Design review of an antibody Fv against Alba

The target is the DNA/RNA-binding protein Alba from Methanococcus maripaludis.

Target sequence: MDNIVYVGNKGVMNYVLAVITQFNSENAQEVIVKARGKAISRAVDVEEMVTKRFMPEVKIKEINLGTDHIQGEDGKSINVSTIEIILFK

Starting Fv, numbered sequentially along each chain: VH: EVTLKESGPALVKPTQTLTLTCTFSGFSLSNYVAGVGWIRQPPGKALEWLANIFGIDYQQYNPSLKNRLTISKDTSKNQVVLTMTNMDPVDTATYYCARVVNLRIVVWGQGTMVTVSS VL: DIQMTQSPSSLSASVGDRVTITCLASEDLDNDVAWYQQKPGKAPKLLIYAASKLQSGVPSRFSGSGSGTDYTLTISSLQPEDFATYYCQQIFDTPLTFGGGTKVEIK

Co-folded model of the target and the binder:
Amino acid sequence: MDNIVYVGNKGVMNYVLAVITQFNSENAQEVIVKARGKAISRAVDVEEMVTKRFMPEVKIKEINLGTDHIQGEDGKSINVSTIEIILFK
Amino acid sequence: EVTLKESGPALVKPTQTLTLTCTFSGFSLSNYVAGVGWIRQPPGKALEWLANIFGIDYQQYNPSLKNRLTISKDTSKNQVVLTMTNMDPVDTATYYCARVVNLRIVVWGQGTMVTVSS
Amino acid sequence: DIQMTQSPSSLSASVGDRVTITCLASEDLDNDVAWYQQKPGKAPKLLIYAASKLQSGVPSRFSGSGSGTDYTLTISSLQPEDFATYYCQQIFDTPLTFGGGTKVEIK
């Protein structure tokens, strides 16, 4: 059961449709929206469009914040914020 | 089997409003993620995406045309309507409606030629 | 808007030839690319989606490849029925732009 939507740089509606497909076509009870860095704002937009606009029966169960440790091209360590939004119906 | 068919006027005068209807079968917009899109093609030229509408009652428009386009649906009739205001001869094209799945165009209608001239 | 630069604009090839058509995007598309075939006087038909996935009912001589900004449609052994114009489209972000097309003529 693969109930995770990773939010990247695509337009918001790509991710919204993916979330809705999980709930409606795959009969999932939970869907996890994940993002890091600049994509975090988009993940929140995805979530708000789902819960407030398109599927008001879907609620936020949990929001987990974190940090990923990654290495840049110059060899320096960079820390990137992460978010995990658990949606349920 | 999915089919779509465009209907509307073949000739429109400049400044008039074009109304095109897409009548389809083999799928329904009661499915939240099902979509219908409109694409046009001027004679001898490339394809241009115009608009999408989805079962979740969400519309997307080409921003270069957004003030001129309105897309709507009648789910019970399996119809989608595109309205384009202030027609100009440069809008002369074949207009297609199409089934859209996850933003990709999976089945095209046969198209209808619309000529804009005085 | 994302620009899709398709090349070549036209080509002529013999039956059996390997044909390659390219699309260059102005930004990374994360494989959100589709390819369509349009025969004269007909509506386009979907061949490839997600850059490399073959649509059901499409002959296996058609394939797609690429990533990032560079995407390619290949016809491994050109057939007479492959005379058509081919278009790429990005579905990464609106407007959902098409390439300018590649007309393939059979010698």

All structures and effects described here are computed predictions, assessed at the binding interface, and none is measured.

The first candidate carries VH Tyr32→Leu in CDR-H1 and scores slightly above the starting design. Both side chains rest against target Ile20, on a helix, so the contact itself is unchanged. Leucine may simply fit this aliphatic neighbor a little better than tyrosine does. The candidate becomes the reference, the design on which the next mutation is made and against which it is judged.

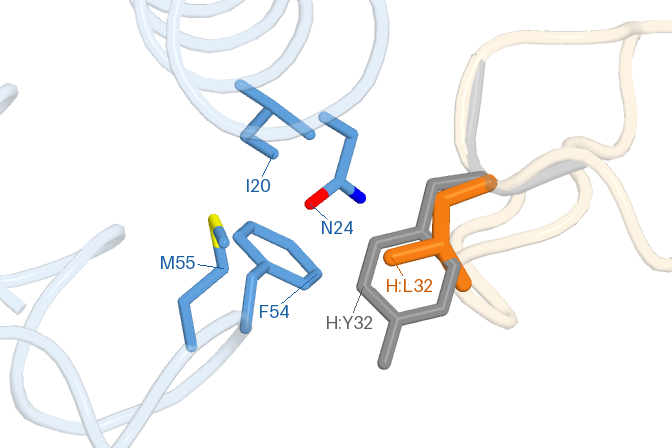
VH Tyr32→Leu, with the old side chain in gray, the new one in orange, and target Ile20, Asn24, Phe54 and Met55 in blue. In every panel, a dashed line is a polar contact in that particular model; the text counts only contacts that most of the models share.

VH Leu32→Lys comes together with VL Leu96→Tyr in CDR-L3, and predicted binding is improved. VH Lys32 trades the contact with target Ile20 for a salt bridge to target Glu57, while VH Leu103 gains a contact with target Asn14. Neither residue at VL 96 touches the target consistently. The salt bridge is a plausible source of the gain, but an indirect effect of the tyrosine cannot be excluded. Both mutations enter the reference.

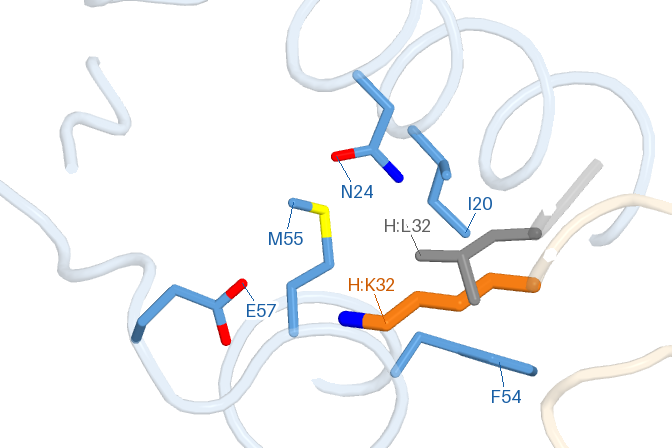
VH Leu32→Lys, with target Ile20, Asn24, Phe54, Met55 and Glu57.

With VH Val33→Trp in CDR-H1, predicted binding is essentially unchanged. Valine lies against target Leu17 and Ile20, whereas the much larger tryptophan meets target Asn24 and the binding pose shifts. VH Ile56 and Tyr58 now reach target Leu17, and VH Lys32 reaches target Phe54. In exchange, VH Leu103 leaves target Asn14 and Leu17, and VL Asp32 loses its packing against target Lys10. The gains and losses appear to cancel, and the reference keeps valine.

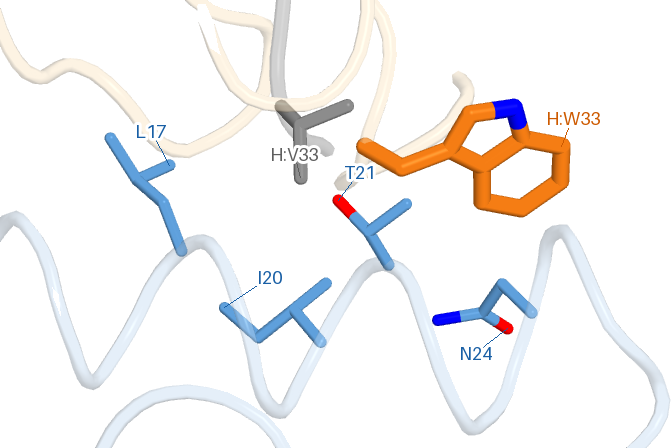
VH Val33→Trp, with target Leu17, Ile20, Thr21 and Asn24.

VH Phe54→Ile in CDR-H2 is predicted to be tolerated, scoring about level with the reference. Isoleucine maintains the contact with target Met13, although VH Ile56 loses its contact with target Phe54. A nonpolar side chain apparently does not need a ring to pair with this methionine. The mutation is not carried forward.

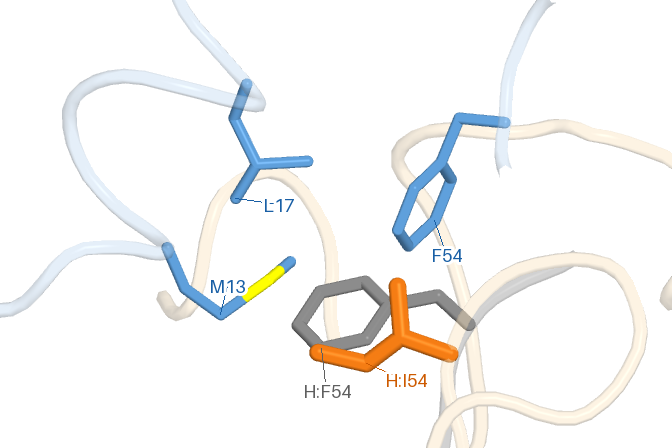
VH Phe54→Ile, with target Met13, Leu17 and Phe54.

The next candidate combines VH Leu103→Tyr in CDR-H3 with VL Phe92→Gln in CDR-L3, and it scores far below the reference. Before the change, VH Leu103 sits against target Asn14 and Leu17. VL Phe92 lies along target Asn9 and Lys10, with backbone hydrogen bonds to target Gly11 and Asn14. The mutant cannot be placed reliably on the target, so its contacts are unknown. Tyrosine may crowd the helix, or glutamine may cover the loop less well than phenylalanine, but the effects cannot be separated. Both mutations are dropped.

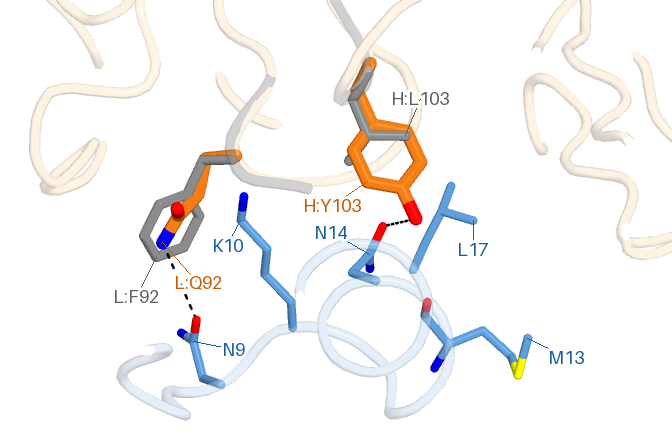
VH Leu103→Tyr and VL Phe92→Gln, with the old binder laid onto the new pose beside target Asn9, Lys10, Met13, Asn14 and Leu17.

VH Gln60→Glu in CDR-H2 reduces predicted binding. Both residues touch target Met13, so the contacts alone do not explain the loss. Because the side chains are nearly the same shape, the likely cost is a negative charge partly shielded from water by a nonpolar neighbor. Glutamine stays.

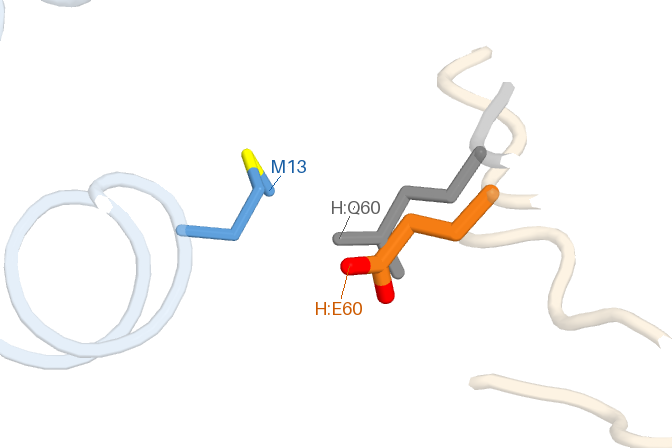
VH Gln60→Glu, with target Met13.

VH Lys32→Glu is predicted to be severely damaging. The reference lysine forms a salt bridge with target Glu57, and reversing its charge leaves no dependable model of the complex. Repulsion between the glutamates is a reasonable inference. Uncharged tyrosine and leucine are both accommodated here, so the acid is probably a greater problem than the missing positive charge. The reference is unchanged.

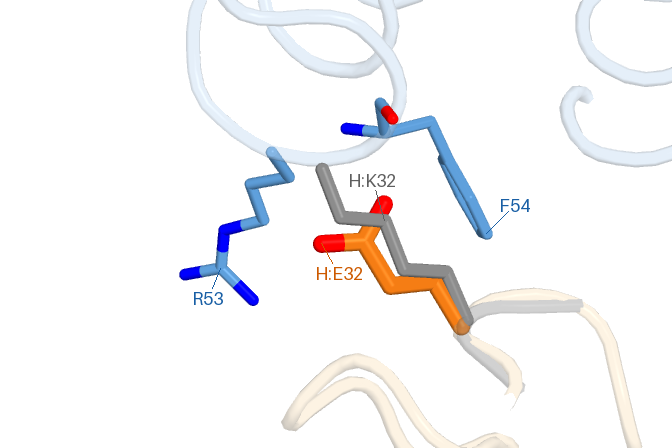
VH Lys32→Glu, with the old binder laid onto the new pose beside target Arg53 and Phe54.

When VH Tyr58→Met in CDR-H2 is paired with VL Asp30→Arg in CDR-L1, predicted binding is greatly reduced. In the reference, VH Tyr58 spans a hydrophobic patch formed by target Met13, Met49 and Phe54, and VL Asp30 makes a salt bridge with target Lys10. The candidate's placement is too uncertain to assign new contacts. Methionine gives up a broad ring, and arginine brings positive charge toward a lysine, so either or both could be responsible. Neither is kept.

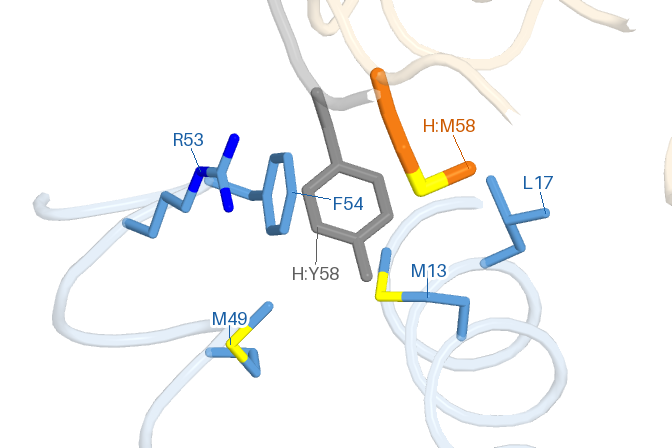
VH Tyr58→Met, with target Met13, Leu17, Met49, Arg53 and Phe54.

A candidate with VH Gln60→Ile scores about the same as the reference. Isoleucine still touches target Met13, while VL Phe92 loses its backbone hydrogen bond to target Asn14. Taken with the glutamate result, this suggests that VH 60 accepts neutral side chains, polar or not, more readily than an acidic one. Glutamine is retained.

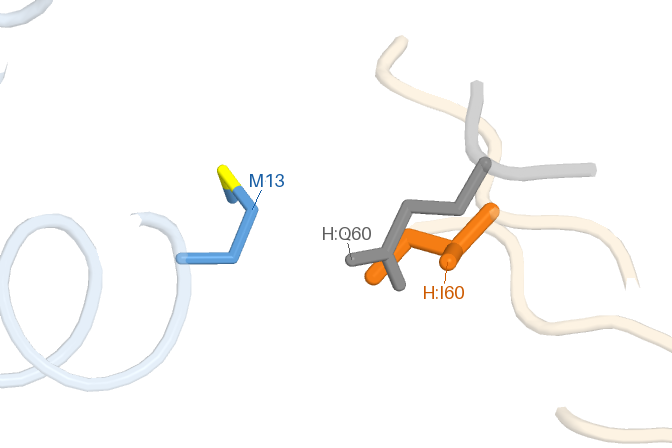
VH Gln60→Ile, with target Met13.

VH Phe54→Trp is predicted to be advantageous. Its partner is still target Met13, so no new contact accounts for the gain. The larger indole ring may cover the methionine more fully than either phenylalanine or isoleucine can. Tryptophan joins the reference.

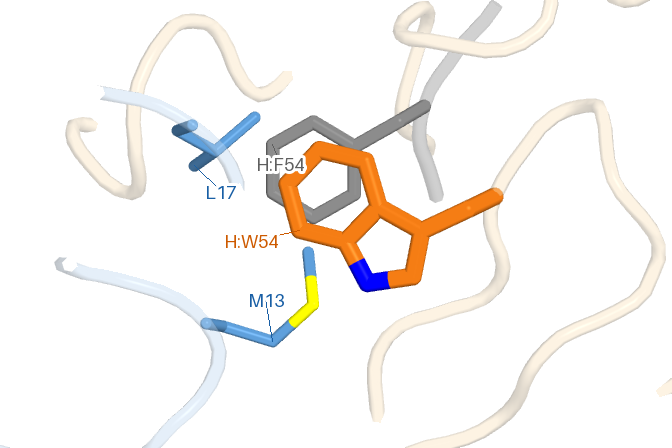
VH Phe54→Trp, with target Met13 and Leu17.

VH Lys32→Leu is next combined with VH Ile56→Gly in CDR-H2, and predicted binding is greatly improved. In the current reference, VH Lys32 no longer shows its salt bridge and only grazes target Arg53, Phe54 and Pro56. Leucine instead settles against target Ile20 and Phe54. At VH 56, glycine gives up most of the contact that isoleucine makes with target Arg53 and Phe54. Meanwhile, VH Trp54 gains target Leu17 and Phe54 as partners, and VH Tyr58 regains target Phe54.

Removing the branched side chain at VH 56 may let the neighboring rings close on the hydrophobic patch, with leucine adding to the cover. Neither mutation is tested alone in this background, so the credit belongs to the pair, and both are carried forward.

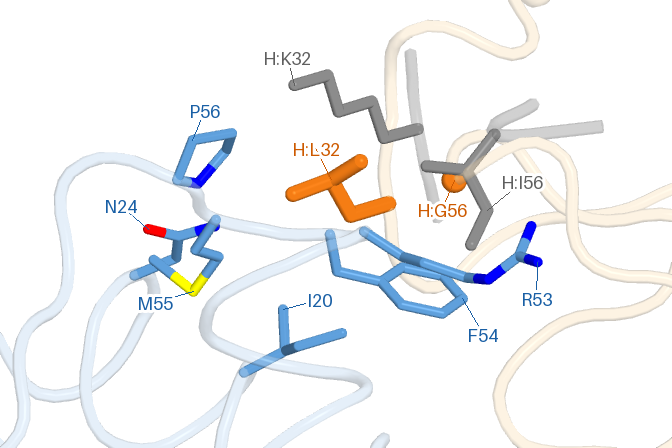
VH Lys32→Leu and VH Ile56→Gly, with target Ile20, Asn24, Arg53, Phe54, Met55 and Pro56.

With VH Leu103→Asn, the candidate scores below the reference. Asparagine keeps the contact with target Leu17 and replaces the packing against target Asn14 with a hydrogen bond. That bond probably does not repay the cost of taking an amide out of water and losing leucine's nonpolar surface. Leucine stays.

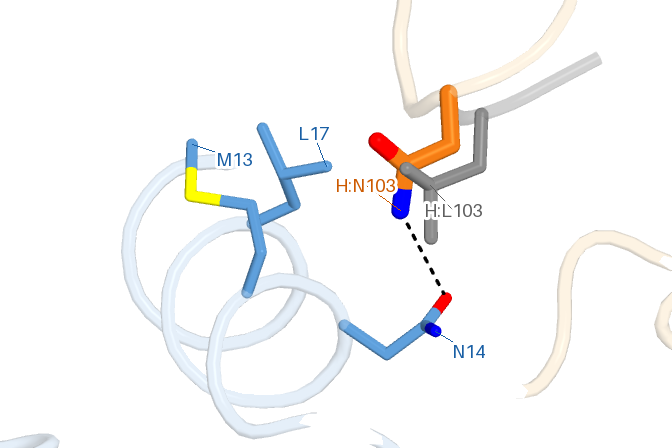
VH Leu103→Asn, with target Met13, Asn14 and Leu17.

VH Asn102→Gly, at the adjacent CDR-H3 position, improves predicted binding. Asparagine only brushes target Leu17 and Thr21, and glycine has just a marginal contact with target Leu17, so the contacts offer little explanation. Glycine may relax the loop or remove a polar group that has no good partner. This candidate becomes the reference.

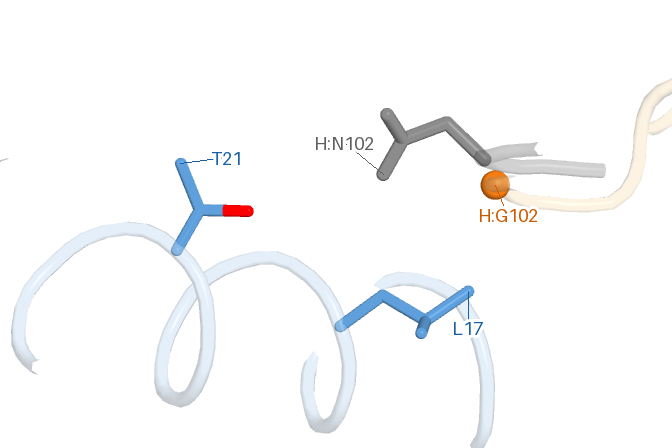
VH Asn102→Gly, with target Leu17 and Thr21.

VH Gly56→His scores far below the reference. Histidine presses against target Arg53 and Phe54, which glycine hardly reaches, and the surrounding contacts rearrange. VH Leu32 gains target Ile20 and Met55 but loses Pro56, VH Val33 gains target Leu17 but loses Phe54, and VH Asp57 loses its backbone hydrogen bond to target Arg53. Bulk at VH 56 seems to disturb the way its neighbors sit, which fits the earlier gain when isoleucine is removed as part of a pair. Glycine is retained.

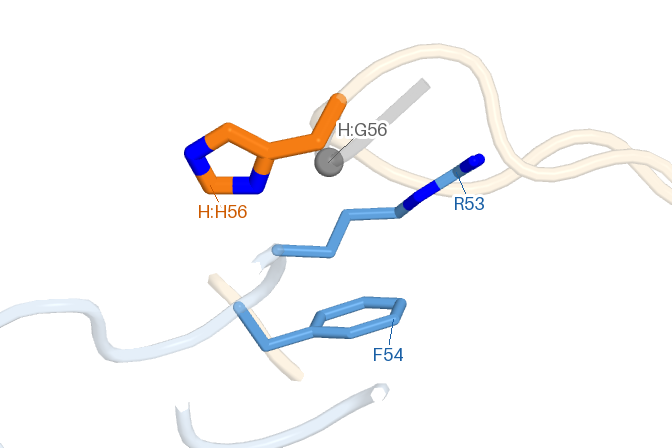
VH Gly56→His, with target Arg53 and Phe54.

The best design overall is the reference reached with VH Asn102→Gly. It also differs from the start by VH Tyr32→Leu, VH Phe54→Trp, VH Ile56→Gly and VL Leu96→Tyr. It scores far above the starting design, and its interface is predicted with confidence.

Final sequence: VH: EVTLKESGPALVKPTQTLTLTCTFSGFSLSNLVAGVGWIRQPPGKALEWLANIWGGDYQQYNPSLKNRLTISKDTSKNQVVLTMTNMDPVDTATYYCARVVGLRIVVWGQGTMVTVSS VL: DIQMTQSPSSLSASVGDRVTITCLASEDLDNDVAWYQQKPGKAPKLLIYAASKLQSGVPSRFSGSGSGTDYTLTISSLQPEDFATYYCQQIFDTPYTFGGGTKVEIK

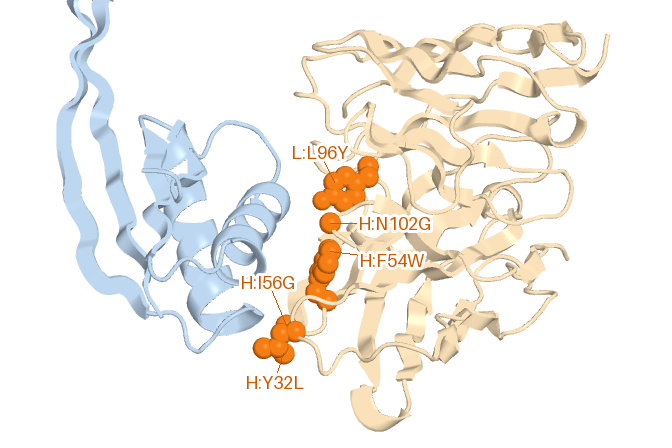
The final complex, with the target in pale blue, the binder in pale orange and the side chains that differ from the start as orange spheres.

The predictions favor a binder that covers the hydrophobic helical surface of target Met13, Leu17, Ile20, Met49 and Phe54 with nonpolar side chains. VH Trp54 and Tyr58 supply broad rings against target Met13 and Phe54, while VH Leu32, Val33 and Leu103 supply aliphatic contacts around them. Glycine is favored at VH 56 and 102, possibly because it lets these neighbors settle, and VH Asp57 adds a backbone hydrogen bond to target Arg53. A neutral residue suits VH 60.

Around the target loop from Asn9 to Gly11, the favored interface is more polar. VL Asp30 and Asp32 form salt bridges with target Lys10, VL Phe92 and Asp93 lie against the loop, and VL Ile91 and Phe92 make backbone hydrogen bonds to target Asn14. None of these VL residues is mutated alone, so the case for keeping the acids and the aromatic ring rests on modelled contacts and paired mutations.

The predictions argue against an acid at VH 32 or 60, a bulky residue at VH 56, and trading the leucine at VH 103 for asparagine's hydrogen bond. They also disfavor VH Tyr103 with VL Gln92, and VH Met58 with VL Arg30, though only as pairs.